Scientist: The target is a VWFA domain-containing protein from Oscillatoriales: MAENHLSLENRDYTFIFARSHESWSFSHPHYEHWLAAQTKIINLAKFCQSLDNSGITVYLASKPFVKETNTEVITLARLFQIKNPPKRMDLVTSLEDAINDYFQRRDAKKTQNGDIILVLVDKISHEQKALINLIINATKKINFIPGTQKSYELGISFLQVGEDQVTKEHLNYLDDRLVQVGAKCDIVDTKLWYKIKEKFMTNILVSALVD

The starting design is a 94-residue minibinder: SLAQDRLRKVRRLMERWVEVLTRRGIPADEIKEQLEEMAFLAMDDVEDDADDLGLDADEDEDVKRQIRAILKRNRKRAERAVREHRREMRRLRQ

Predicted complex (target, then binder):
């Protein structure tokens, strides 16, 4: 039987919803970007749910975060329509929890093909250094496929909502530069959400299998 | 260079896409369509980031030309991979 480290099936899919508080205002330029993202993201989550017989995990990256495990796409859909949006977000703590949860399950032999973490984010500013350090440290726990320097056990895909240029630069750094500053391997992919056509949304998952 | 690192990533990503999609039974024409979209997006990203990558106009076009060459090779790879996968599936049914 062919060994398939590149399968999208039997992976745990985690969505982190990290919408900045200001983008909930009708007058904010990202308000419309978040509205436009809803249908395509929900379709991606439905596809993720179809690839494994367990539910998905959903985080609201508030301070403190809210986490639902083994849940359904409707949990994520409700976050796009939340009536009382959080005043403060903490992406770093949410992502740290998702990463730690993966390694705990792996070490307990409760995983199959590994995890893909999908982060929906519109703004990164002061938290960039903490994100860099978190991801570098996560890579040090990655196990390579025997006889290679490759691993597909953990992928982190940042899906940028909106067009904030500082955020784009920060995400490009996480995508391109972490090995140069100490990461064992590359586990980050980034996408500008609005550039991805509905027909090609599943390509996000293949791109998250970073090697 | 940063540009060469991006080309390496595009090459590895397209090879990975061919393998993953072939194993899922996706037809060759559909795989090629997805590779074409990936190449378009990669070239668009190079254009957007040309200043950060340190590329002049000639270097920018050269990087895009190399992405198109990577696409062409992986389109051919997709056709071969799909044929081989179909043969393997027929053998396993026997």
């Amino acid at each position: 039987m062919a060994e398939n480290h590149l399968s999208l099936e039997n992976r745990d899919y985690t969505f982190i919803f990290a919408r900045s508080h200001e983008s909930w205002s009708f007058s904010h330029p990202h308000y419309e970007h978040w509205l436009a993202a809803q249908t395509k993201i929900i379709n991606l989550a439905k596809f993720c749910q179809s690839l494994d017989n367990s539910g998905i995990t959903v985080y609201l990256a508030s301070k403190p975060f809210v986490k639902e495990t083994n849940t359904e796409v409707i949990t994520l859909a409700r976050l796009f329509q939340i009536k009382n949006p959080p005043k403060r977000m903490d992406l770093v703590t949410s992502l740290e929890d998702a990463i730690n949860d993966y390694f705990q399950r792996r070490d307990a032999k409760k995983t199959q093909n590994g995890d893909i973490i999908l982060v929906l984010v519109d703004k990164i500013s002061h938290e960039q250094k903490a994100l860099i350090n978190l991801i570098i440290n996560a890579t040090k726990k990655i196990n390579f496929i025997p006889g290679t320097q490759k691993s597909y056990e953990l992928g982190i895909s940042f899906l940028q909502v909106g067009e904030d240029q500082v955020t784009k630069e920060h995400l490009n750094y996480l995508d391109d530069r972490l090995v140069q500053v100490g990461a064992k391997c590359d586990i980050v992919d980034t996408k500008l959400w609005y550039k991805i056509k509905e027909k090609f949304m599943t390509n996000i998952l293949v791109s998250a299998l970073v090697d | 260079s940063l540009a060469q690192d991006r080309l390496r990533k595009v090459r590895r990503l397209m090879e990975r896409w061919v393998e993953v999609l072939t194993r899922r039974g996706i037809p060759a024409d559909e795989i090629k369509e997805q590779l074409e979209e990936m190449a378009f997006l990669a070239m668009d990203d190079v254009e957007d980031d040309a200043d950060d990558l340190g590329l002049d106009a000639d270097e920018d076009e050269d990087v895009k030309r190399q992405i198109r060459a990577i696409l062409k090779r992986n389109r051919k790879r997709a056709e071969r991979a799909v044929r081989e996968h179909r043969r393997e599936m027929r053998r396993l049914r026997q």

Where do they meet?

Colleague: Binder helix 1 runs from an acidic patch on the target, around D175 and D176, to the target's hydrophobic L6, L8 and V206. Helix 2 lies against target F200 and presents acidic side chains to target K168, K195, K197 and K199. The structures, and every gain, loss or retention of binding, are computed rather than measured.

Scientist: Which way do L13H and R23L together shift affinity from the start?

Colleague: Downward; predicted affinity drops, and the start remains the running best. In helix 1, histidine rests against target S207 as leucine does, while either residue at 23 only grazes target N4. These similar contacts don't explain the loss.

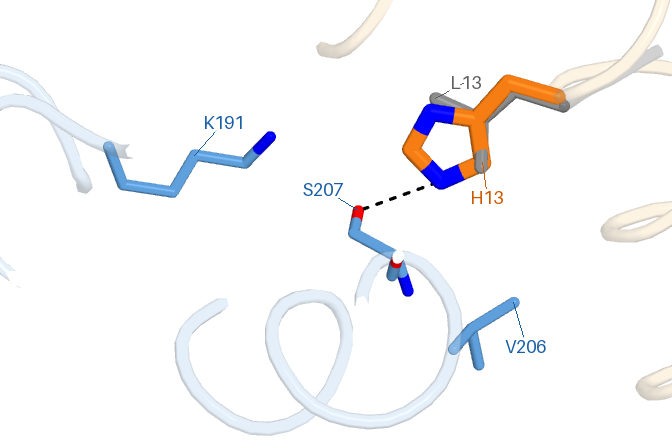
Binder substitution L13H beside target K191, V206 and S207, with the old side chain gray, the new one orange and target residues blue. Each close-up shows one of several predicted models, with close polar atoms joined by dashes; the text goes by what most predictions agree on, which may be fewer bonds.

Scientist: Would you expect R24M with E33Y to destabilise the complex?

Colleague: Yes, it is likely destabilised severely. In the running best, R24 in helix 1 forms a salt bridge with target E9, while E33 in helix 2 pairs with target K199 and touches F200. The mutant cannot be placed reliably on the target. Losing complementary charges is a plausible cause, though neither substitution is isolated.

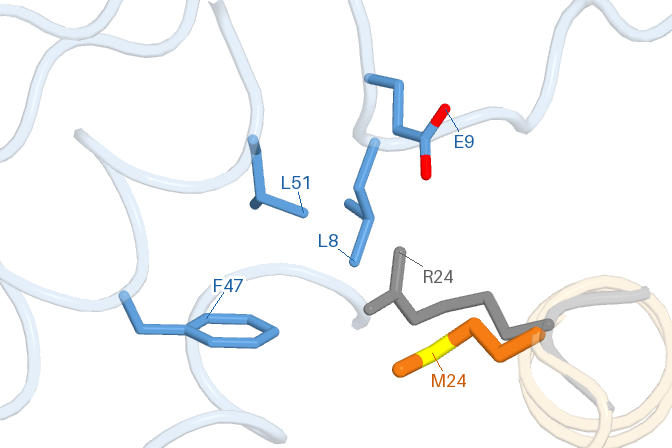
R24M, overlaid on the earlier design's pose, with target L8, E9, F47 and L51.

Scientist: Is the mutant with V20W and D44Y expected to keep, gain or lose binding?

Colleague: It is likely to lose a great deal. Binder V20 nestles among target L6, L8 and V206, and binder D44 pairs with target K195. No dependable bound arrangement emerges for the mutant. Tryptophan may be too bulky for valine's place, and tyrosine lacks the charge that attracts the lysine.

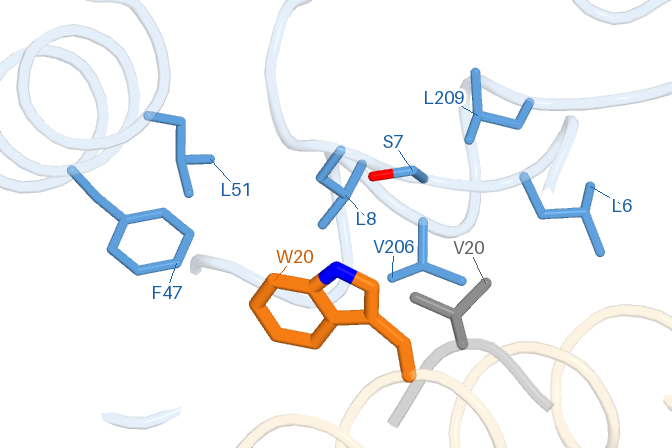
V20W amid target L6, S7, L8, F47, L51, V206 and L209.

Scientist: Is binding preserved, improved or reduced following K9F and R23T?

Colleague: Greatly reduced, in the prediction. Binder K9 forms salt bridges with target D175, D176 and D186 and a hydrogen bond to the D175 backbone, whereas R23 hardly reaches the target. The mutant's placement is uncertain. I suspect the phenylalanine, which cannot replace an ammonium group among acids, but R23T may contribute.

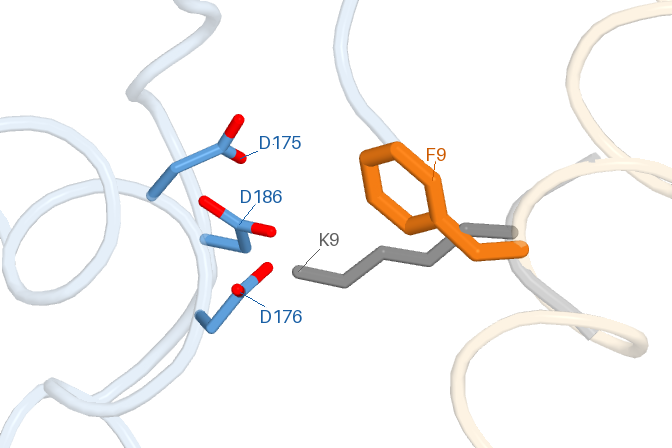
K9F, superimposed on the earlier design's pose, with target D175, D176 and D186.

Scientist: In which direction do L13Q and Q34A move affinity?

Colleague: Upward; affinity likely rises, and this mutant becomes the running best. Where binder L13 leans on target S207, glutamine hydrogen-bonds to target D189. In helix 2, alanine at 34 keeps the contact with target F200. Elsewhere, binder K9 gains a hydrogen bond to the target V188 backbone but loses its D176 salt bridge, binder W17 hydrogen-bonds to target S207, and binder R16 meets target Y152. The new polar network may be what helps, although the substitutions share the credit.

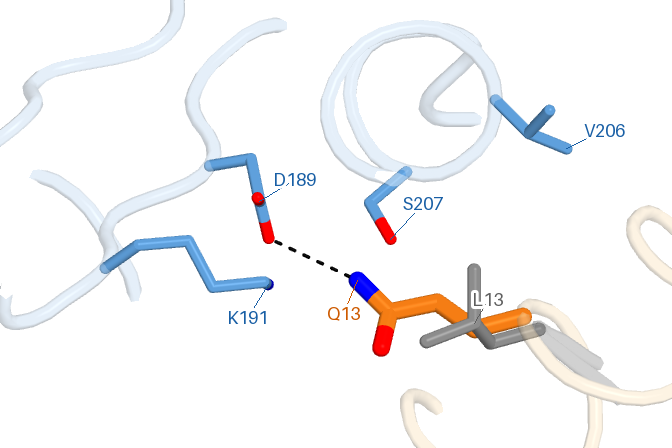
L13Q with target D189, K191, V206 and S207.

Scientist: Would Q13N with D48Q make that complex less stable?

Colleague: Yes, much less stable, by the prediction. Asparagine is a methylene shorter than glutamine; it loses the bond to target D189 and only brushes V206 and S207. The hydrogen bonds from binder K9 to target V188 and binder W17 to target S207 also go, with W17 turning to target N203 and T202. In helix 2, Q48 reduces a salt bridge with target K195 to a hydrogen bond. Both reach and charge may matter.

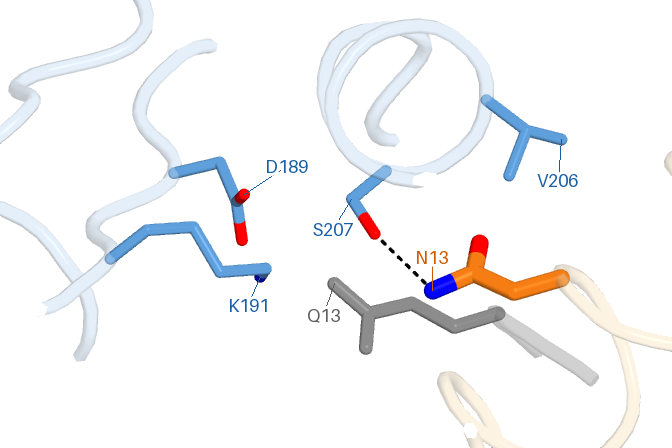
Q13N with target D189, K191, V206 and S207.

Scientist: Should a mutant carrying E37W and L41E keep its binding, gain or lose?

Colleague: It is likely to lose heavily. In the running best's helix 2, E37 pairs with target K197 and lies against F200, while L41 contacts target K195. The mutant has no trustworthy docked structure. Tryptophan removes a charge pair, and glutamate may replace a useful nonpolar contact with repulsion from the helix's own acids.

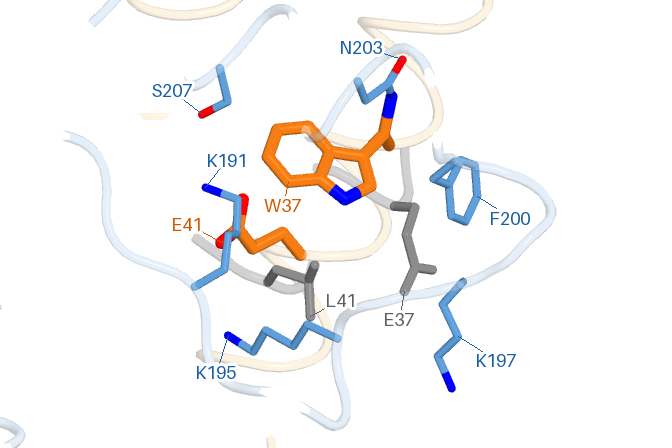
E37W and L41E with target K191, K195, K197, F200, N203 and S207.

Scientist: What happens to binding after R6Q and L41Q?

Colleague: Predicted binding is sharply reduced. The glutamines remove the charge that binder R6 offers target D176 and the hydrophobic side chain that binder L41 sets against target K195. Either loss could matter, and the mutant's position is too uncertain to describe new contacts.

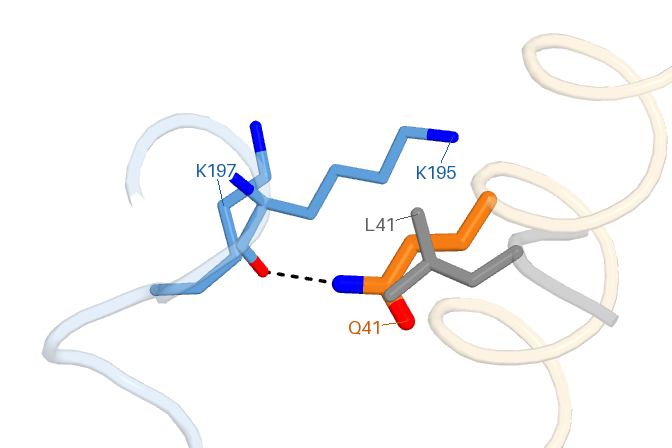
L41Q near target K195 and K197.

Scientist: Do D5H and D52E push affinity up or down?

Colleague: Up, as computed, so both join the running best. In helix 1, D5 scarcely reaches target Q180, whereas histidine lies against target D176. In helix 2, D52 sits near the similarly charged target E169; the longer glutamate hydrogen-bonds to target N172, though it approaches another acid, D176. The added contacts and one less negative charge near the acidic patch could each help.

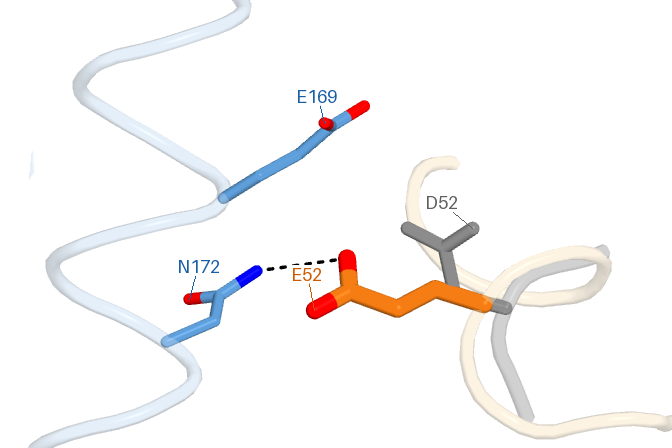
D52E with target E169 and N172.

Scientist: Would you expect H5M and E52F to destabilise the complex?

Colleague: No, stability likely stays about the same, and the running best keeps H5 and E52. Methionine contacts target Q180 instead of D176. Phenylalanine rests on target N172 and D176, giving up a hydrogen bond but also an unfavorable charge pairing. Those effects may cancel.

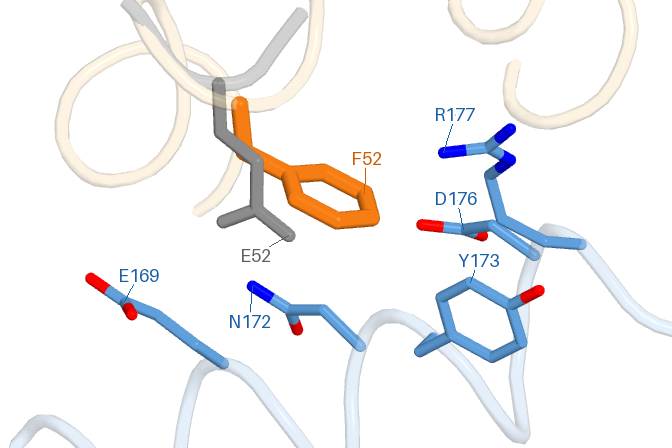
E52F with target E169, N172, Y173, D176 and R177.

Scientist: Is R6N alone expected to keep, gain or lose binding?

Colleague: It is likely to lose binding. Binder R6 lies along target D176 and forms a salt bridge with it, while the short, neutral asparagine hardly touches it. Binder R12 also loses its salt bridge to target D211, and binder E52 its bond to target N172. New hydrogen bonds from binder H5 and Q13 apparently don't compensate.

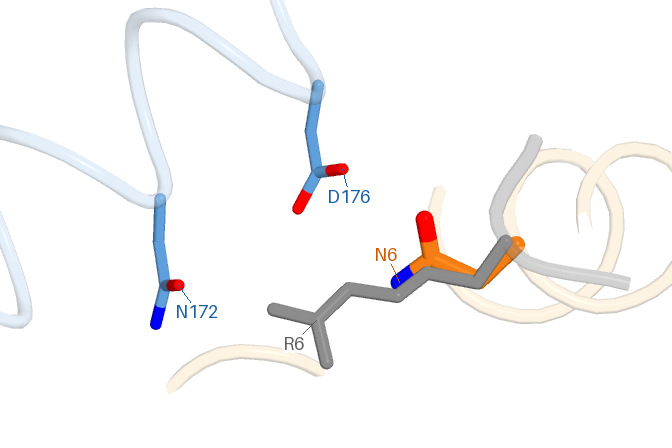
R6N beside target N172 and D176.

Scientist: Is binding preserved, improved or reduced with R16Y and R24K?

Colleague: Reduced, according to the prediction. Binder R16 touches target L6, Y152 and L209, hydrogen-bonds to the L209 backbone and pairs with D211. Tyrosine instead bonds to the target L6 backbone and contacts L6, V206 and V210, while binder Q13 loses target D189. Lysine at 24 retains the salt bridge with target E9, so rearrangement around the tyrosine seems the likelier cause.

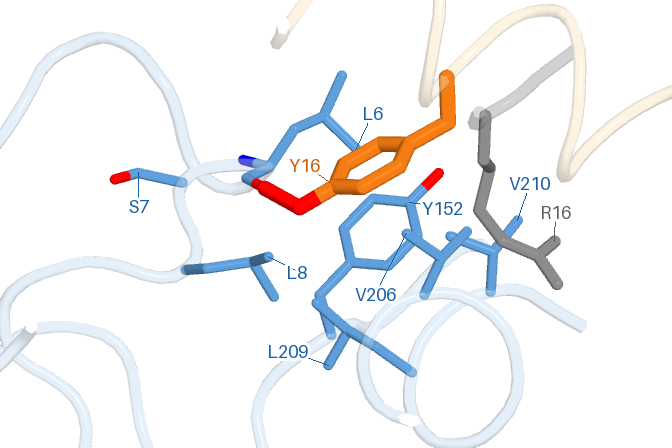
R16Y among target L6, S7, L8, Y152, V206, L209 and V210.

Scientist: Which way does affinity go with R6L and R12H?

Colleague: Steeply downward, as modelled. These helix 1 arginines pair with target D176 and D211, respectively, and the mutant finds no convincing position on the target. Leucine is uncharged and histidine mostly so, which suggests that both acids lose their partners.

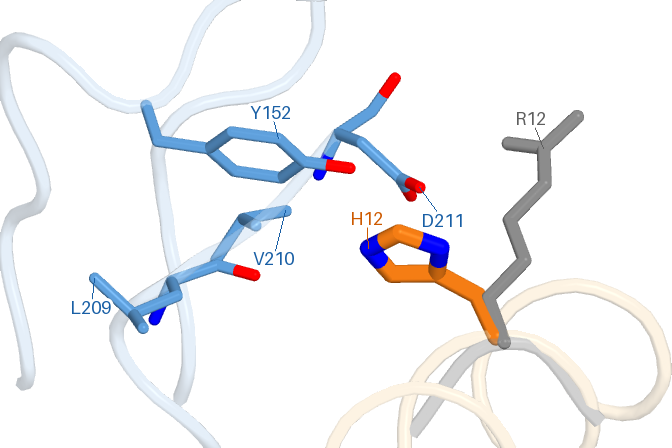
R12H, overlaid on the earlier design's pose, with target Y152, L209, V210 and D211.

Scientist: Would R6L by itself destabilise the complex?

Colleague: Yes, it likely does, though less than with R12H. Leucine makes no lasting target contact, and binder K9 picks up a salt bridge to target D176, apparently without making up the loss. With R6N, this argues for a long, positive side chain at 6. The comparison also suggests that binder R12 contributes.

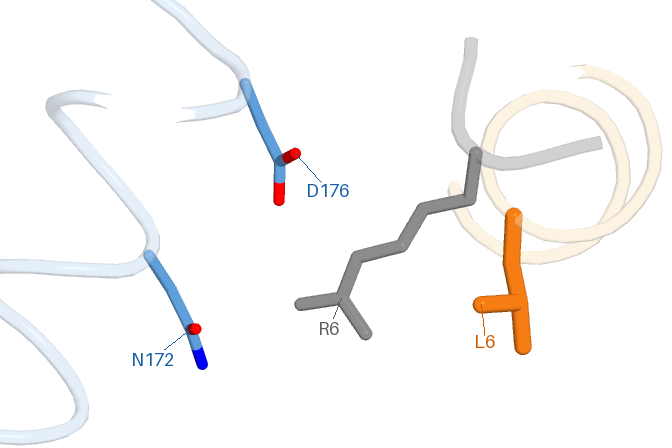
R6L beside target N172 and D176.

Scientist: Should the R16A mutant keep, gain or lose binding?

Colleague: It is likely to gain, and R16A enters the running best. Alanine gives up arginine's salt bridge to target D211 and hydrogen bond to the L209 backbone, and sits against target L6 and V210. Binder K9 now touches target D211, and binder Q13 target V210. A small side chain may let helix 1 settle better, and arginine's polar bonds may not repay the cost of shedding its water.

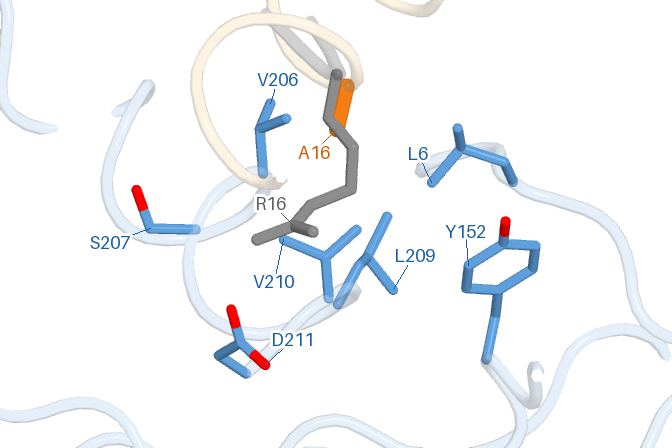
R16A with target L6, Y152, V206, S207, L209, V210 and D211.

Scientist: How does binding fare following R23Q?

Colleague: It is predicted to be roughly preserved, and the running best keeps R23. Arginine and glutamine both merely skim target L6, so this position's charge probably matters little.

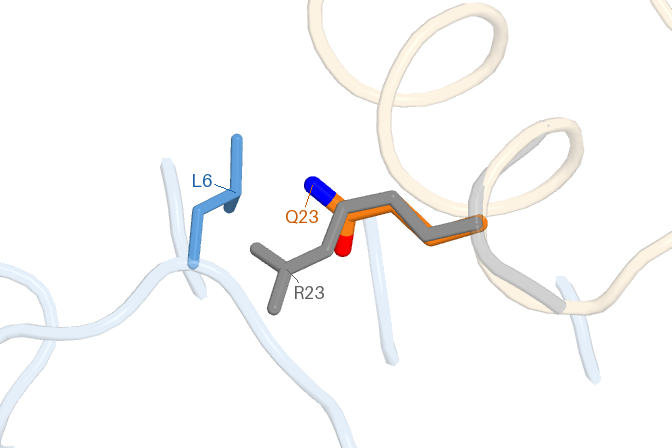
R23Q near target L6.

Scientist: In which direction do R6S and A16F shift affinity?

Colleague: Downward; affinity likely drops a long way. Serine loses the salt bridge to target D176 and finds no stable partner. Phenylalanine adds target L8 and V206 to alanine's contacts, but binder Q13 loses its hydrogen bond to target D189, W17 its bond to target S207, and V20 its contact with target L6. The ring may displace its neighbours, though its effect cannot be separated from that of R6S.

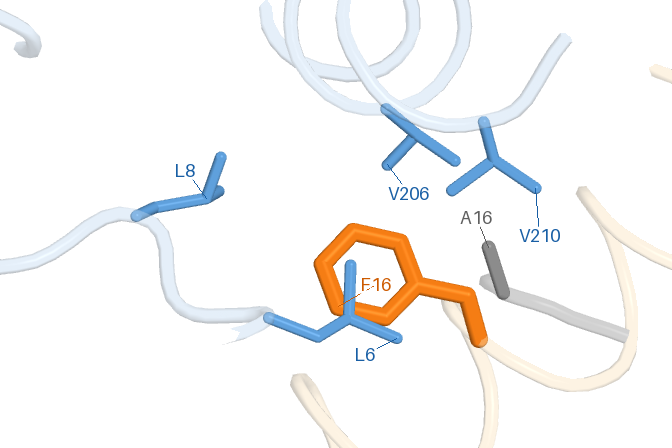
A16F with target L6, L8, V206 and V210.

Scientist: Which design is best overall?

Colleague: The one carrying D5H, L13Q, R16A, Q34A and D52E, predicted to bind far better than the start and with a confidently modelled interface: SLAQHRLRKVRRQMEAWVEVLTRRGIPADEIKEALEEMAFLAMDDVEDDADELGLDADEDEDVKRQIRAILKRNRKRAERAVREHRREMRRLRQ

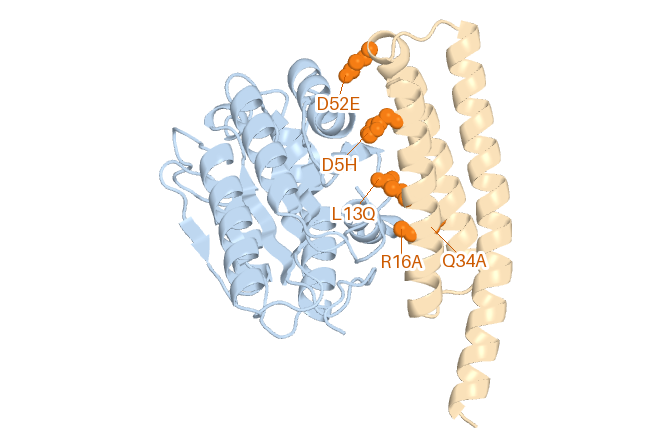
The whole final complex, with the target pale blue, the binder pale orange and side chains that differ from the start as orange spheres.

Scientist: So what does this target want from a binder?

Colleague: On helix 1, the predictions favor long, positive side chains facing target acids: R6 with D176, K9 with D175, and R12 with D186 and D211. The evidence is clearest for R6. Either arginine or lysine at 24 reaches target E9. Between these charges, they favor glutamine at 13 to reach target D189, and compact nonpolar residues, A16 and V20, against the patch around target L6. Binder W17 contacts target N203, V206 and S207, but is never varied.

On helix 2, they favor keeping the acids E33, E37, D44 and D48 opposite the target's lysines, and L41 against target K195, although this rests on paired substitutions. Alanine suffices at 34, and binder positions 5, 23 and 52 tolerate some variety.

The things to avoid are neutralising those charge pairs, shortening Q13, making 41 polar, or placing aromatic bulk at 16 or 20. A side chain that touches more of the target does not necessarily improve predicted binding, especially if its neighbours lose their contacts.